# Antibody Fv variants against a bacteriocin-protection protein

The target is a bacteriocin-protection protein from the Terrabacteria group, or possibly one domain of it: MKSGDIYPTLAFATQQDWETWLEQHHGEARGVWVKLAKKGVALSSITYAEAVEGALCYGWIDGQAASYDAQYWLQKFTPRGPRSHWSQTNRAKVGALQAAGKMRAAGLRQVALAQADGRWER

The starting Fv, numbered sequentially along each chain: VH: EVQLVESGGGLVQPGGSLRLSCAASGFTFSDDHMNWVRQAPGKGLEWVGQIGSKGFDYTTHYAESVKGRFTISRDDSKNSLYLQMNSLKTEDTAVYYCAREDIQNNNGFYWGQGTTVTVSS VL: DIVMTQTPLSLSVTPGQPASISCKSSQSLLIGDDLTQLNWVLQKPGQSPQRLIYEVSKRDSGVPDRFSGSGSGTDFTLKISRVEAEDVGVYYCMQSYQFPTFGQGTKLEIK

Predicted starting complex, target first:
């Protein structure tokens, strides 16, 4: 019996595949380890930037990264908690995603919570 | 080969501010995550925060004990990592280490020599 | 946060004798089938920390083979088959499943 592995480890070939997973799971999943192709590896894989964009749209945040194998490294993503930090970089990305009409209700709710409790302006 | 040299430590009063620097050499600084880890006198190690590499858009993460008070930044053109510490408390007294994290190669974790911060009235 | 608990906190060993340090995590450190994010770090007297072991049992470059790591899930052990004078210092287990947290440290002394 595998003890304590509570997050799946998944690869996504396209940003659409990642966003489809988030659409289905963002409200119930506790997290995911996303497999990302290493520098210089020619694989069909979403990039870190694409993974962050999808996460922002659905109110998720990046966490710790980990080595995996010769082709992939792992990036953890989890739902944002009530005290999660908003970096200047992520705030700027949300602005662009809103202007493009890409933000989802879950992502907008997290932005509104951070604005209401002062985390956004900090 | 790999060298990480912290500086900027010193004595500061509670409520004060201090900026630490870490000069890096012997590796491609822009490819790696950088961390700050501290060690209070006679105590164990405590992670303070991380700043991602350029490929991670320099995303930052902080321990709860320092959120809102400490800011991590880096300048890849100078191979330098920084820690801005504001609203310092006596419990922030520690040796502060910068640490290189090589995600691509077995999460390699390499420590500097440390710089001492003392927060007292 | 993942809590890392080490035992013993202090260990006094006659040179040439073995030493064993236990570390328990408050949750599993396993990613997928076989990637476990448990590390061992040594801080020698007056020095900065340095990693000895990663992925439970893999030695970093230059680490003598008298150091071995084992364990799975939440229970881990560092063993030194024959303690030498240069092995004195404080040993920490460190998880990297999340942002790092450390055990309390085990001080190893020579008798």
């Amino acid at each position: 019996m595998k003890s304590g592995d509570i997050y799946p480890t998944l690869a996504f070939a396209t940003q659409q595949d990642w966003e489809t997973w988030l659409e289905q799971h963002h409200g119930e999943a506790r997290g995911v380890w996303v497999k990302l192709a290493k520098k210089g590896v020619a694989l069909s894989s979403i990039t870190y930037a694409e993974a962050v964009e999808g996460a922002l749209c659905y109110g998720w945040i990046d966490g710790q990264a980990a080595s995996y194998d010769a082709q992939y490294w792992l990036q953890k993503f989890t739902p944002r908690g009530p005290r999660s930090h908003w970096s200047q970089t992520n705030r700027a990305k949300v602005g662009a995603l809103q202007a493009a009409g890409k933000m989802r209700a879950a992502g907008l709710r997290q932005v509104a919570l951070a604005q209401a409790d002062g985390r956004w302006e900090r | 080969e790999v060298q990480l040299v912290e500086s900027g430590g010193g004595l500061v009063q509670p409520g004060g501010s201090l900026r630490l620097s870490c000069a890096a050499s012997g590796f491609t600084f822009s490819d790696d995550h950088m961390n700050w880890v501290r060690q209070a006198p006679g105590k164990g190690l405590e992670w303070v925060g991380q700043i991602g590499s350029k490929g991670f858009d320099y995303t930052t993460h902080y321990a709860e004990s320092v959120k809102g008070r400490f800011t991590i930044s880096r300048d890849d053109s100078k191979n330098s990592l920084y820690l801005q510490m504001n609203s310092l408390k006596t419990e922030d007294t520690a040796v502060y280490y910068c640490a290189r994290e090589d995600i691509q190669n077995n999460n390699g974790f390499y420590w500097g020599q440390g710089t001492t911060v003392t927060v007292s009235s | 946060d993942i809590v890392m608990t080490q035992t013993p906190l202090s260990l006094s060993v006659t040179p040439g004798q073995p030493a064993s340090i236990s570390c328990k995590s408050s949750q599993s450190l396993l990613i997928g089938d076989d990637l476990t994010q448990l590390n061992w770090v040594l801080q020698k007297p007056g020095q900065s920390p340095q990693r000895l072991i990663y992925e439970v049992s893999k030695r970093d470059s230059g680490v003598p083979d008298r150091f071995s790591g084992s364990g799975s899930g939440t229970d881990f052990t560092l063993k030194i088959s024959r303690v030498e004078a240069e092995d004195v210092g404080v040993y920490y287990c460190m998880q990297s499943y999340q942002f790092p947290t450390f055990g309390q440290g085990t001080k190893l002394e020579i008798k």

All structures and binding effects here are computed rather than measured.

## The heavy-chain H2 loop and light-chain loops

Problem 1. Would heavy-chain G to D at position 55, with light-chain S to N at position 96, strengthen the predicted grip on the target?

Solution. Yes, predicted binding strengthens greatly, and both substitutions carry forward. Heavy-chain G55 only grazes target Y48, whereas D55 offers a negative charge and forms a salt bridge with target K39. Nearby, heavy-chain D57 and T59 settle against target Y48, and T59 hydrogen-bonds to target D62. Light-chain position 96 hardly meets target Q64 either way, so the aspartate is the likelier contributor, though this step does not isolate it.

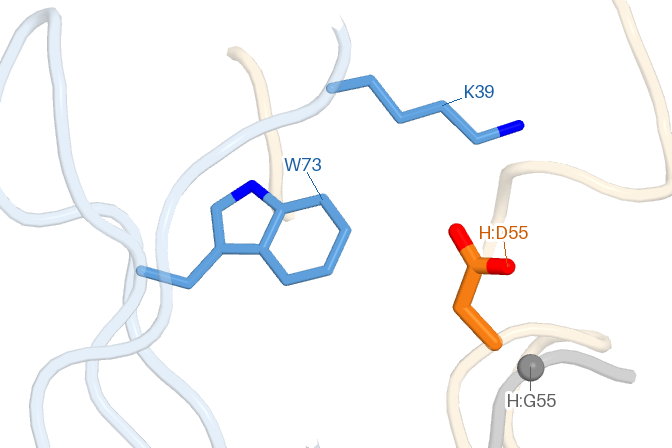
Heavy-chain G to D at position 55 near target K39 and W73, with the old residue gray, the new orange and the target blue. Each close-up shows one of several predicted models, with close polar atoms joined by dashes; the text counts only contacts that most of the models share.

Problem 2. What do light-chain G to F at position 32 and Y to E at position 97 do to predicted affinity?

Solution. They lower predicted affinity and are dropped. Light-chain F32 gains packing against target Y68 and L74. However, light-chain Y97 rests against target Y7 and W33, while E97 makes only a backbone hydrogen bond to target K76. A carboxylate probably suits that aromatic patch poorly.

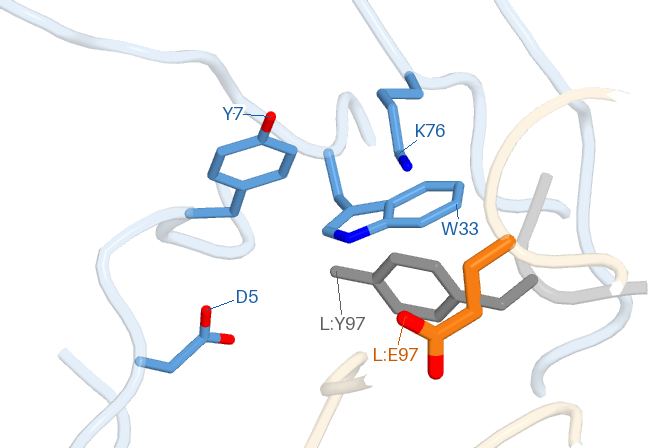
Light-chain Y to E at position 97, with target Y7, W33 and K76.

## The heavy-chain H2 and H3 loops and their neighbors

Problem 3. Claim: heavy-chain F to N at position 56 and Q to E at position 104 give a better predicted binder than the best design so far. Agree or disagree?

Solution. Disagree; predicted binding is far worse, and neither is kept. Heavy-chain F56 nestles among target L36, Y48, A65, W73 and Q75, while heavy-chain Q104 makes backbone hydrogen bonds to target K38 and S67. The variant cannot be placed reliably, but a small amide seems ill suited to the ring's largely hydrophobic surroundings.

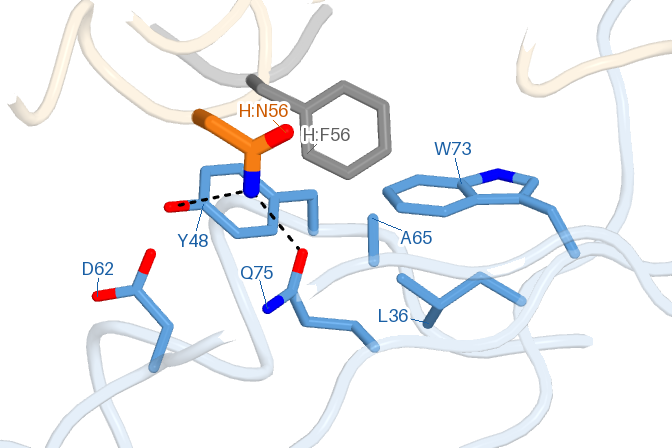
Heavy-chain F to N at position 56, with target L36, Y48 and W73.

Problem 4. True or false: with heavy-chain I to F at position 103 and N to T at position 105, predicted binding falls below that of the best design so far.

Solution. True, predicted binding falls sharply, so both are set aside. Heavy-chain F103 retains isoleucine's contacts with target A65, S67 and W73 and adds A66, while heavy-chain T105 loses only a faint touch on target S67. These contacts do not explain the drop. Elsewhere, heavy-chain D55 loses its salt bridge and T59 its contacts, so the bulkier ring may shift the fit.

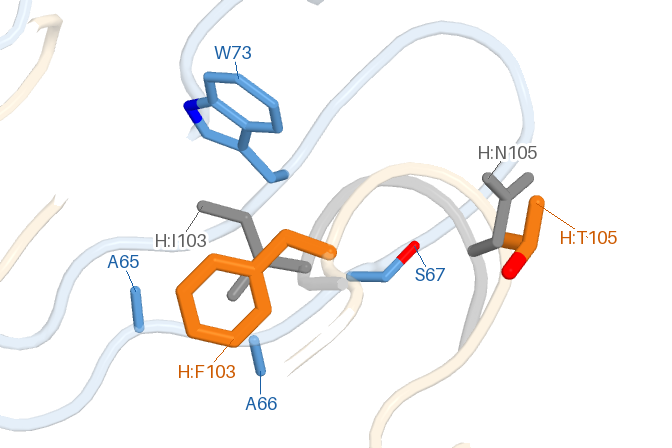
Heavy-chain I to F at position 103 and N to T at position 105, with target A65, A66, S67 and W73.

Problem 5. Does heavy-chain F to G at position 56, with light-chain N to L at position 96, reduce the modelled hold?

Solution. Yes, the modelled hold is reduced, and the pair is dropped. Glycine gives up the ring's broad packing and merely brushes target Y48, probably leaving a gap. Light-chain L96, like the asparagine, scarcely reaches the target.

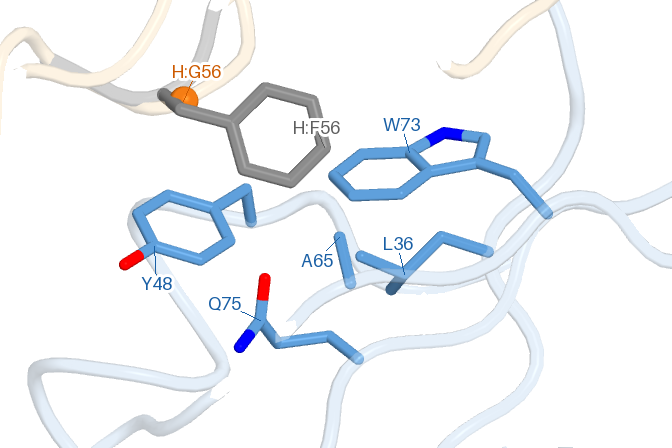
Heavy-chain F to G at position 56, with target Y48, A65 and W73.

## The H3 and L3 loops

Problem 6. Is heavy-chain Q to Y at position 104, with light-chain F to Q at position 99, better, worse or the same for predicted binding?

Solution. Far worse in the prediction, and neither stays. Heavy-chain Q104 lies against target K38, and light-chain F99 covers target G63 and Q64. No dependable pose emerges for the variant. Glycine leaves the target backbone exposed, which may favor a flat ring over flexible glutamine.

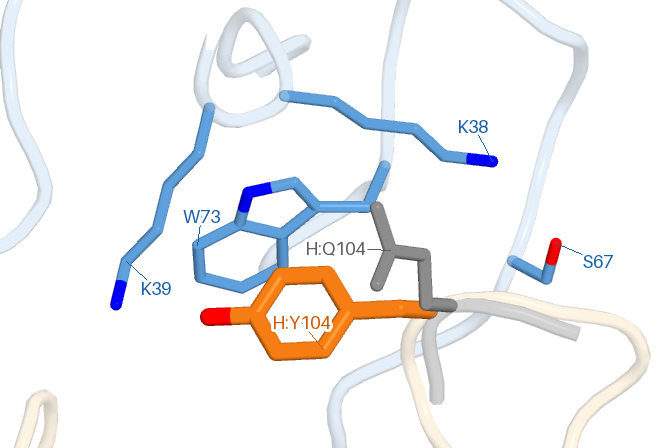
Heavy-chain Q to Y at position 104, with target K38, S67 and W73.

Problem 7. Would heavy-chain E to V at position 101 and light-chain Y to D at position 97 strengthen the predicted grip?

Solution. No, the predicted grip weakens greatly, and both are discarded. Heavy-chain E101 only skims target Q64, and the variant's contacts are uncertain. As in step 2, an acid replaces the light-chain tyrosine beside target Y7 and W33, plausibly costing aromatic packing, although the valine may also matter.

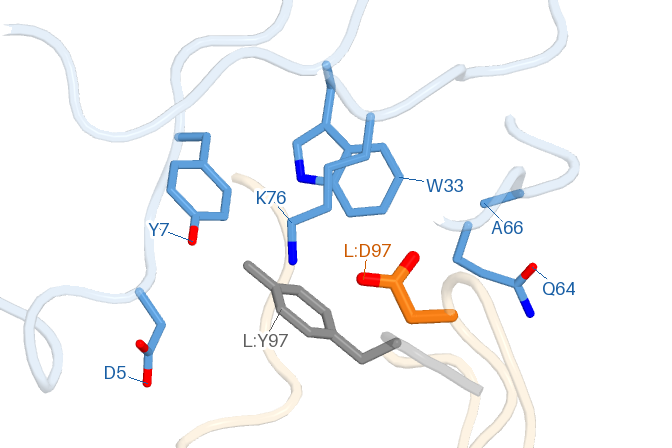
Light-chain Y to D at position 97, overlaid on the earlier pose, with target Y7, W33 and K76.

## Around target Y48 and Q64

Problem 8. What do heavy-chain H to F at position 33 and D to M at position 57 do to predicted affinity?

Solution. They raise predicted affinity, and both join the best design so far. Heavy-chain F33 packs against target A65, which histidine hardly reaches. Heavy-chain M57 gives up aspartate's salt bridge to target K93 but lies along target Y48, A49 and K93. Added nonpolar contact apparently outweighs the lost charge pair, though neither substitution is tested alone.

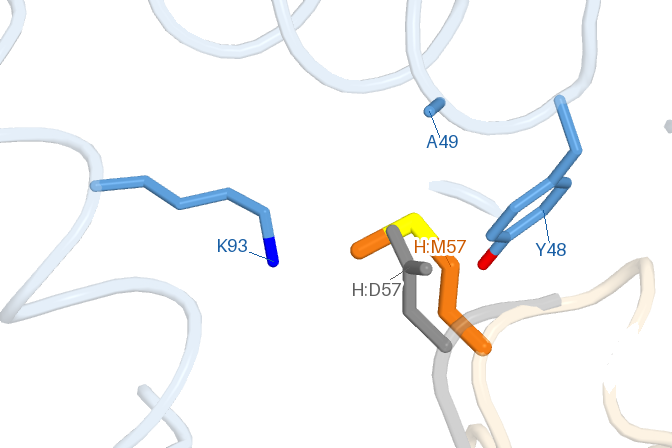
Heavy-chain D to M at position 57, with target Y48, A49 and K93.

Problem 9. Claim: heavy-chain D to S at position 55 and F to N at position 56 improve predicted binding. Agree or disagree?

Solution. Disagree; predicted binding is much weaker, and neither is retained. Heavy-chain S55 loses the salt bridge to target K39 and the packing against W73. Heavy-chain N56 keeps target Y48 and hydrogen-bonds to target Q75, but lets go of L36, A65 and W73. The new bond seems poor compensation.

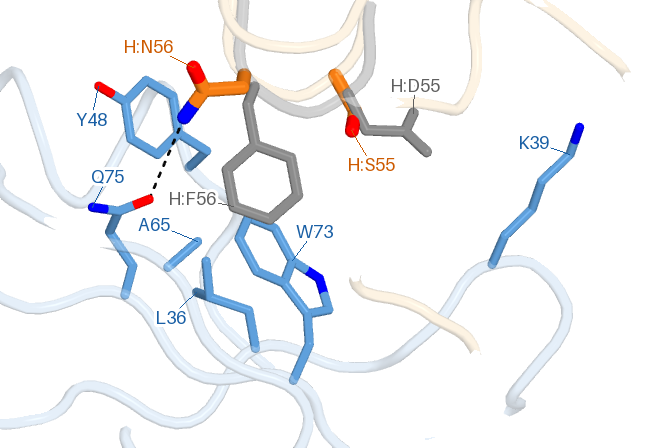
Heavy-chain D to S at position 55 and F to N at position 56, with target K39, Y48, W73 and Q75.

Problem 10. True or false: with heavy-chain Q to I at position 50 and light-chain F to T at position 99, the Fv is expected to bind less well.

Solution. True, it is expected to bind far less well, so both are dropped. Heavy-chain Q50 hydrogen-bonds to target Q64, which light-chain F99 also covers. The variant's pose is unresolved, but isoleucine's side chain cannot make that bond, and threonine offers less surface than a ring.

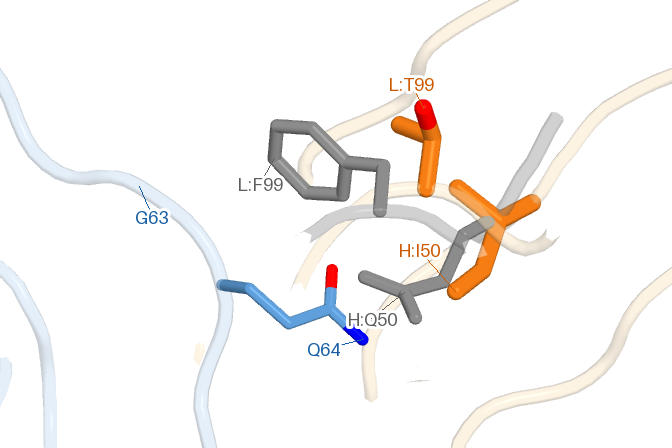
Heavy-chain Q to I at position 50 and light-chain F to T at position 99, with target G63 and Q64.

Problem 11. Does heavy-chain D to S at position 55, with light-chain F to G at position 99, loosen the computed hold?

Solution. Yes, the computed hold loosens greatly, and neither carries forward. The pair removes both the charge facing target K39 and the ring over target G63 and Q64. Either loss could be responsible, and there is no trustworthy structure to inspect.

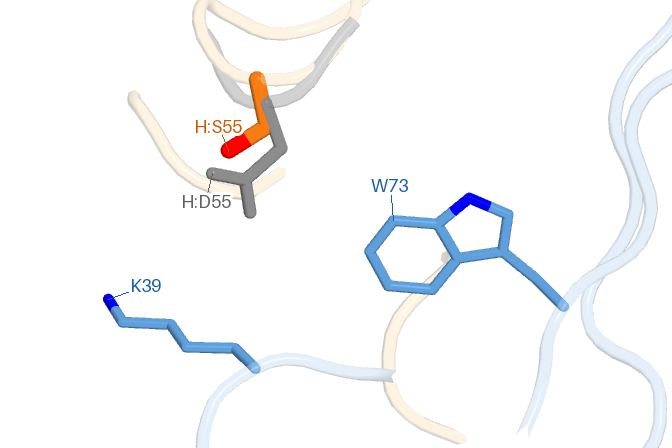
Heavy-chain D to S at position 55, with target K39 and W73.

## The light-chain L1 and L3 loops

Problem 12. Is the variant with light-chain L to F at position 35 and Q to V at position 37 predicted to bind better, worse or the same?

Solution. Better, by prediction, and both are kept. Light-chain L35 packs against target Y68, and the larger F35 also reaches target L74, plausibly covering this hydrophobic patch more fully. Light-chain position 37 only grazes target A66 before and after, though valine could help indirectly.

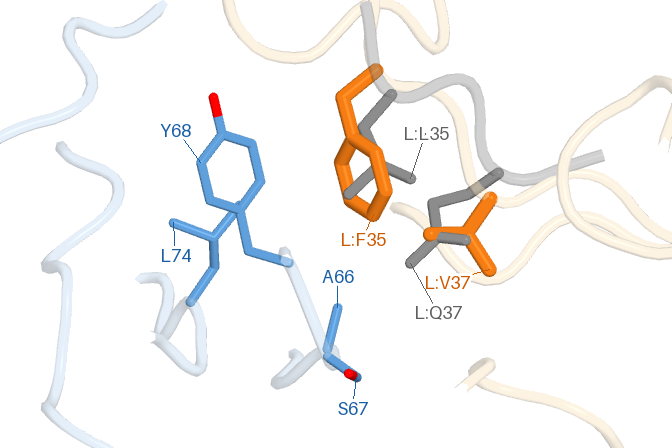
Light-chain L to F at position 35 and Q to V at position 37, with target A66, Y68 and L74.

Problem 13. Would light-chain D to P at position 33 and N to I at position 96 strengthen the predicted grip?

Solution. No, the predicted grip is far weaker, and both are set aside. Light-chain D33 makes a backbone hydrogen bond to target K2, and light-chain N96 now hydrogen-bonds to target Q64. The new contacts are uncertain, but proline may distort the loop, and isoleucine lacks the bonding amide.

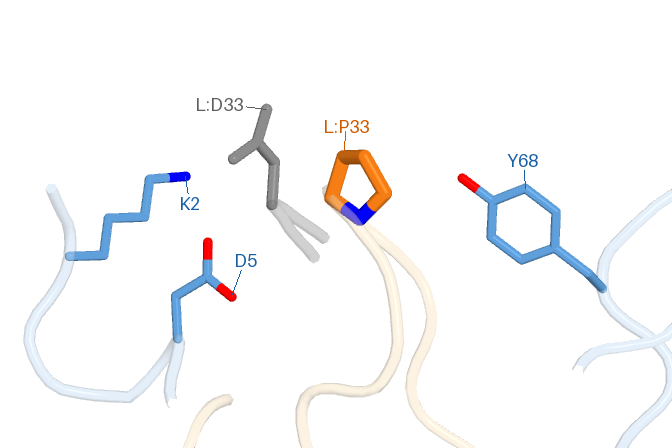
Light-chain D to P at position 33, overlaid on the earlier pose, with target K2, D5 and Y68.

## Across the target's strands

Problem 14. What do heavy-chain N to I at position 106 and light-chain F to R at position 99 do to predicted affinity?

Solution. Predicted affinity drops steeply, and neither stays. Heavy-chain N106 has only marginal contact with target S67, so the likelier cause is charged arginine replacing the ring over target G63 and Q64. Without a reliable pose, this remains an inference.

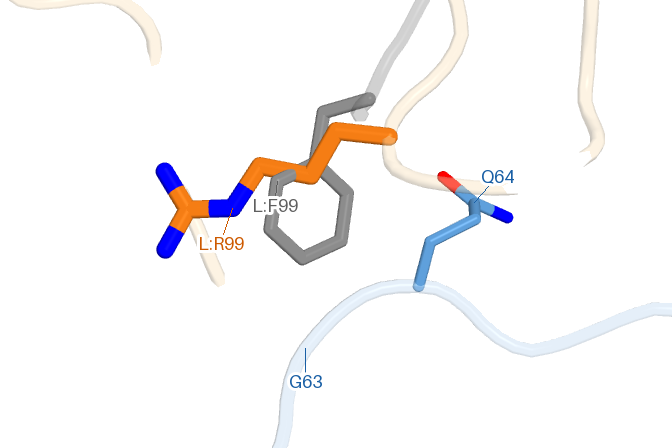
Light-chain F to R at position 99, overlaid on the earlier pose, with target G63 and Q64.

Problem 15. Claim: heavy-chain F to N at position 56 and light-chain Q to N at position 98 make a better predicted binder. Agree or disagree?

Solution. Disagree; predicted binding is far worse, and the pair is dropped. Heavy-chain N56 keeps target Y48 but loses A65 and W73, and heavy-chain T59 parts from target Y48 and D62. Light-chain position 98 stays peripheral, which points toward the missing ring.

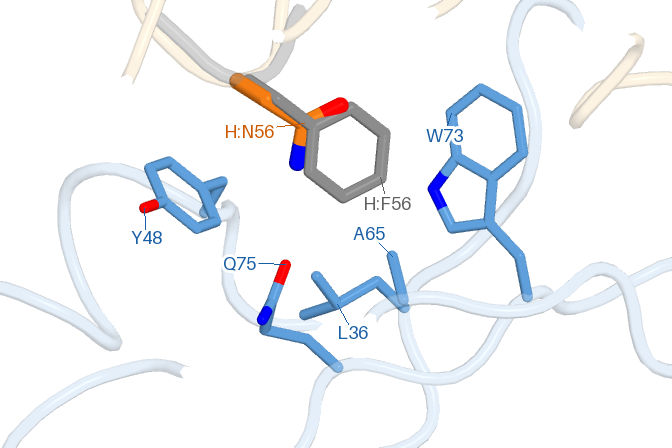
Heavy-chain F to N at position 56, with target Y48, A65 and W73.

## What this target wants

The best design overall combines steps 1, 8 and 12 and is predicted, with a confidently modelled interface, to bind far better than the start: VH: EVQLVESGGGLVQPGGSLRLSCAASGFTFSDDFMNWVRQAPGKGLEWVGQIGSKDFMYTTHYAESVKGRFTISRDDSKNSLYLQMNSLKTEDTAVYYCAREDIQNNNGFYWGQGTTVTVSS VL: DIVMTQTPLSLSVTPGQPASISCKSSQSLLIGDDFTVLNWVLQKPGQSPQRLIYEVSKRDSGVPDRFSGSGSGTDFTLKISRVEAEDVGVYYCMQNYQFPTFGQGTKLEIK

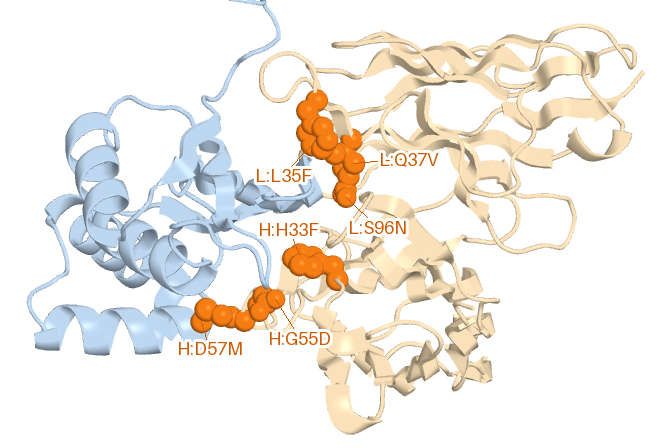
The whole final complex, with the target pale blue, the binder pale orange and side chains that differ from the start as orange spheres.

On the heavy chain, the predictions favor aromatic F56 against target Y48, A65 and W73, flanked by nonpolar F33, M57 and I103. They also favor acidic heavy-chain D31 and D55 facing target K39, and polar heavy-chain T59 and H61 bonding to target D62. On the light chain, they favor rings at F35 beside target Y68 and L74, Y97 beside target W33, and F99 over target G63 and Q64, plus the N96 amide facing target Q64.

The predictions disfavor exchanging the rings at heavy-chain 56 or light-chain 97 and 99 for small, polar or charged residues, or removing the charge at heavy-chain 55. Extra bulk is not always welcome, as the heavy-chain F103 variant suggests. Because every step pairs two substitutions, these preferences are inferred, and they are best supported at heavy-chain 56 and light-chain 99, where several different pairings agree.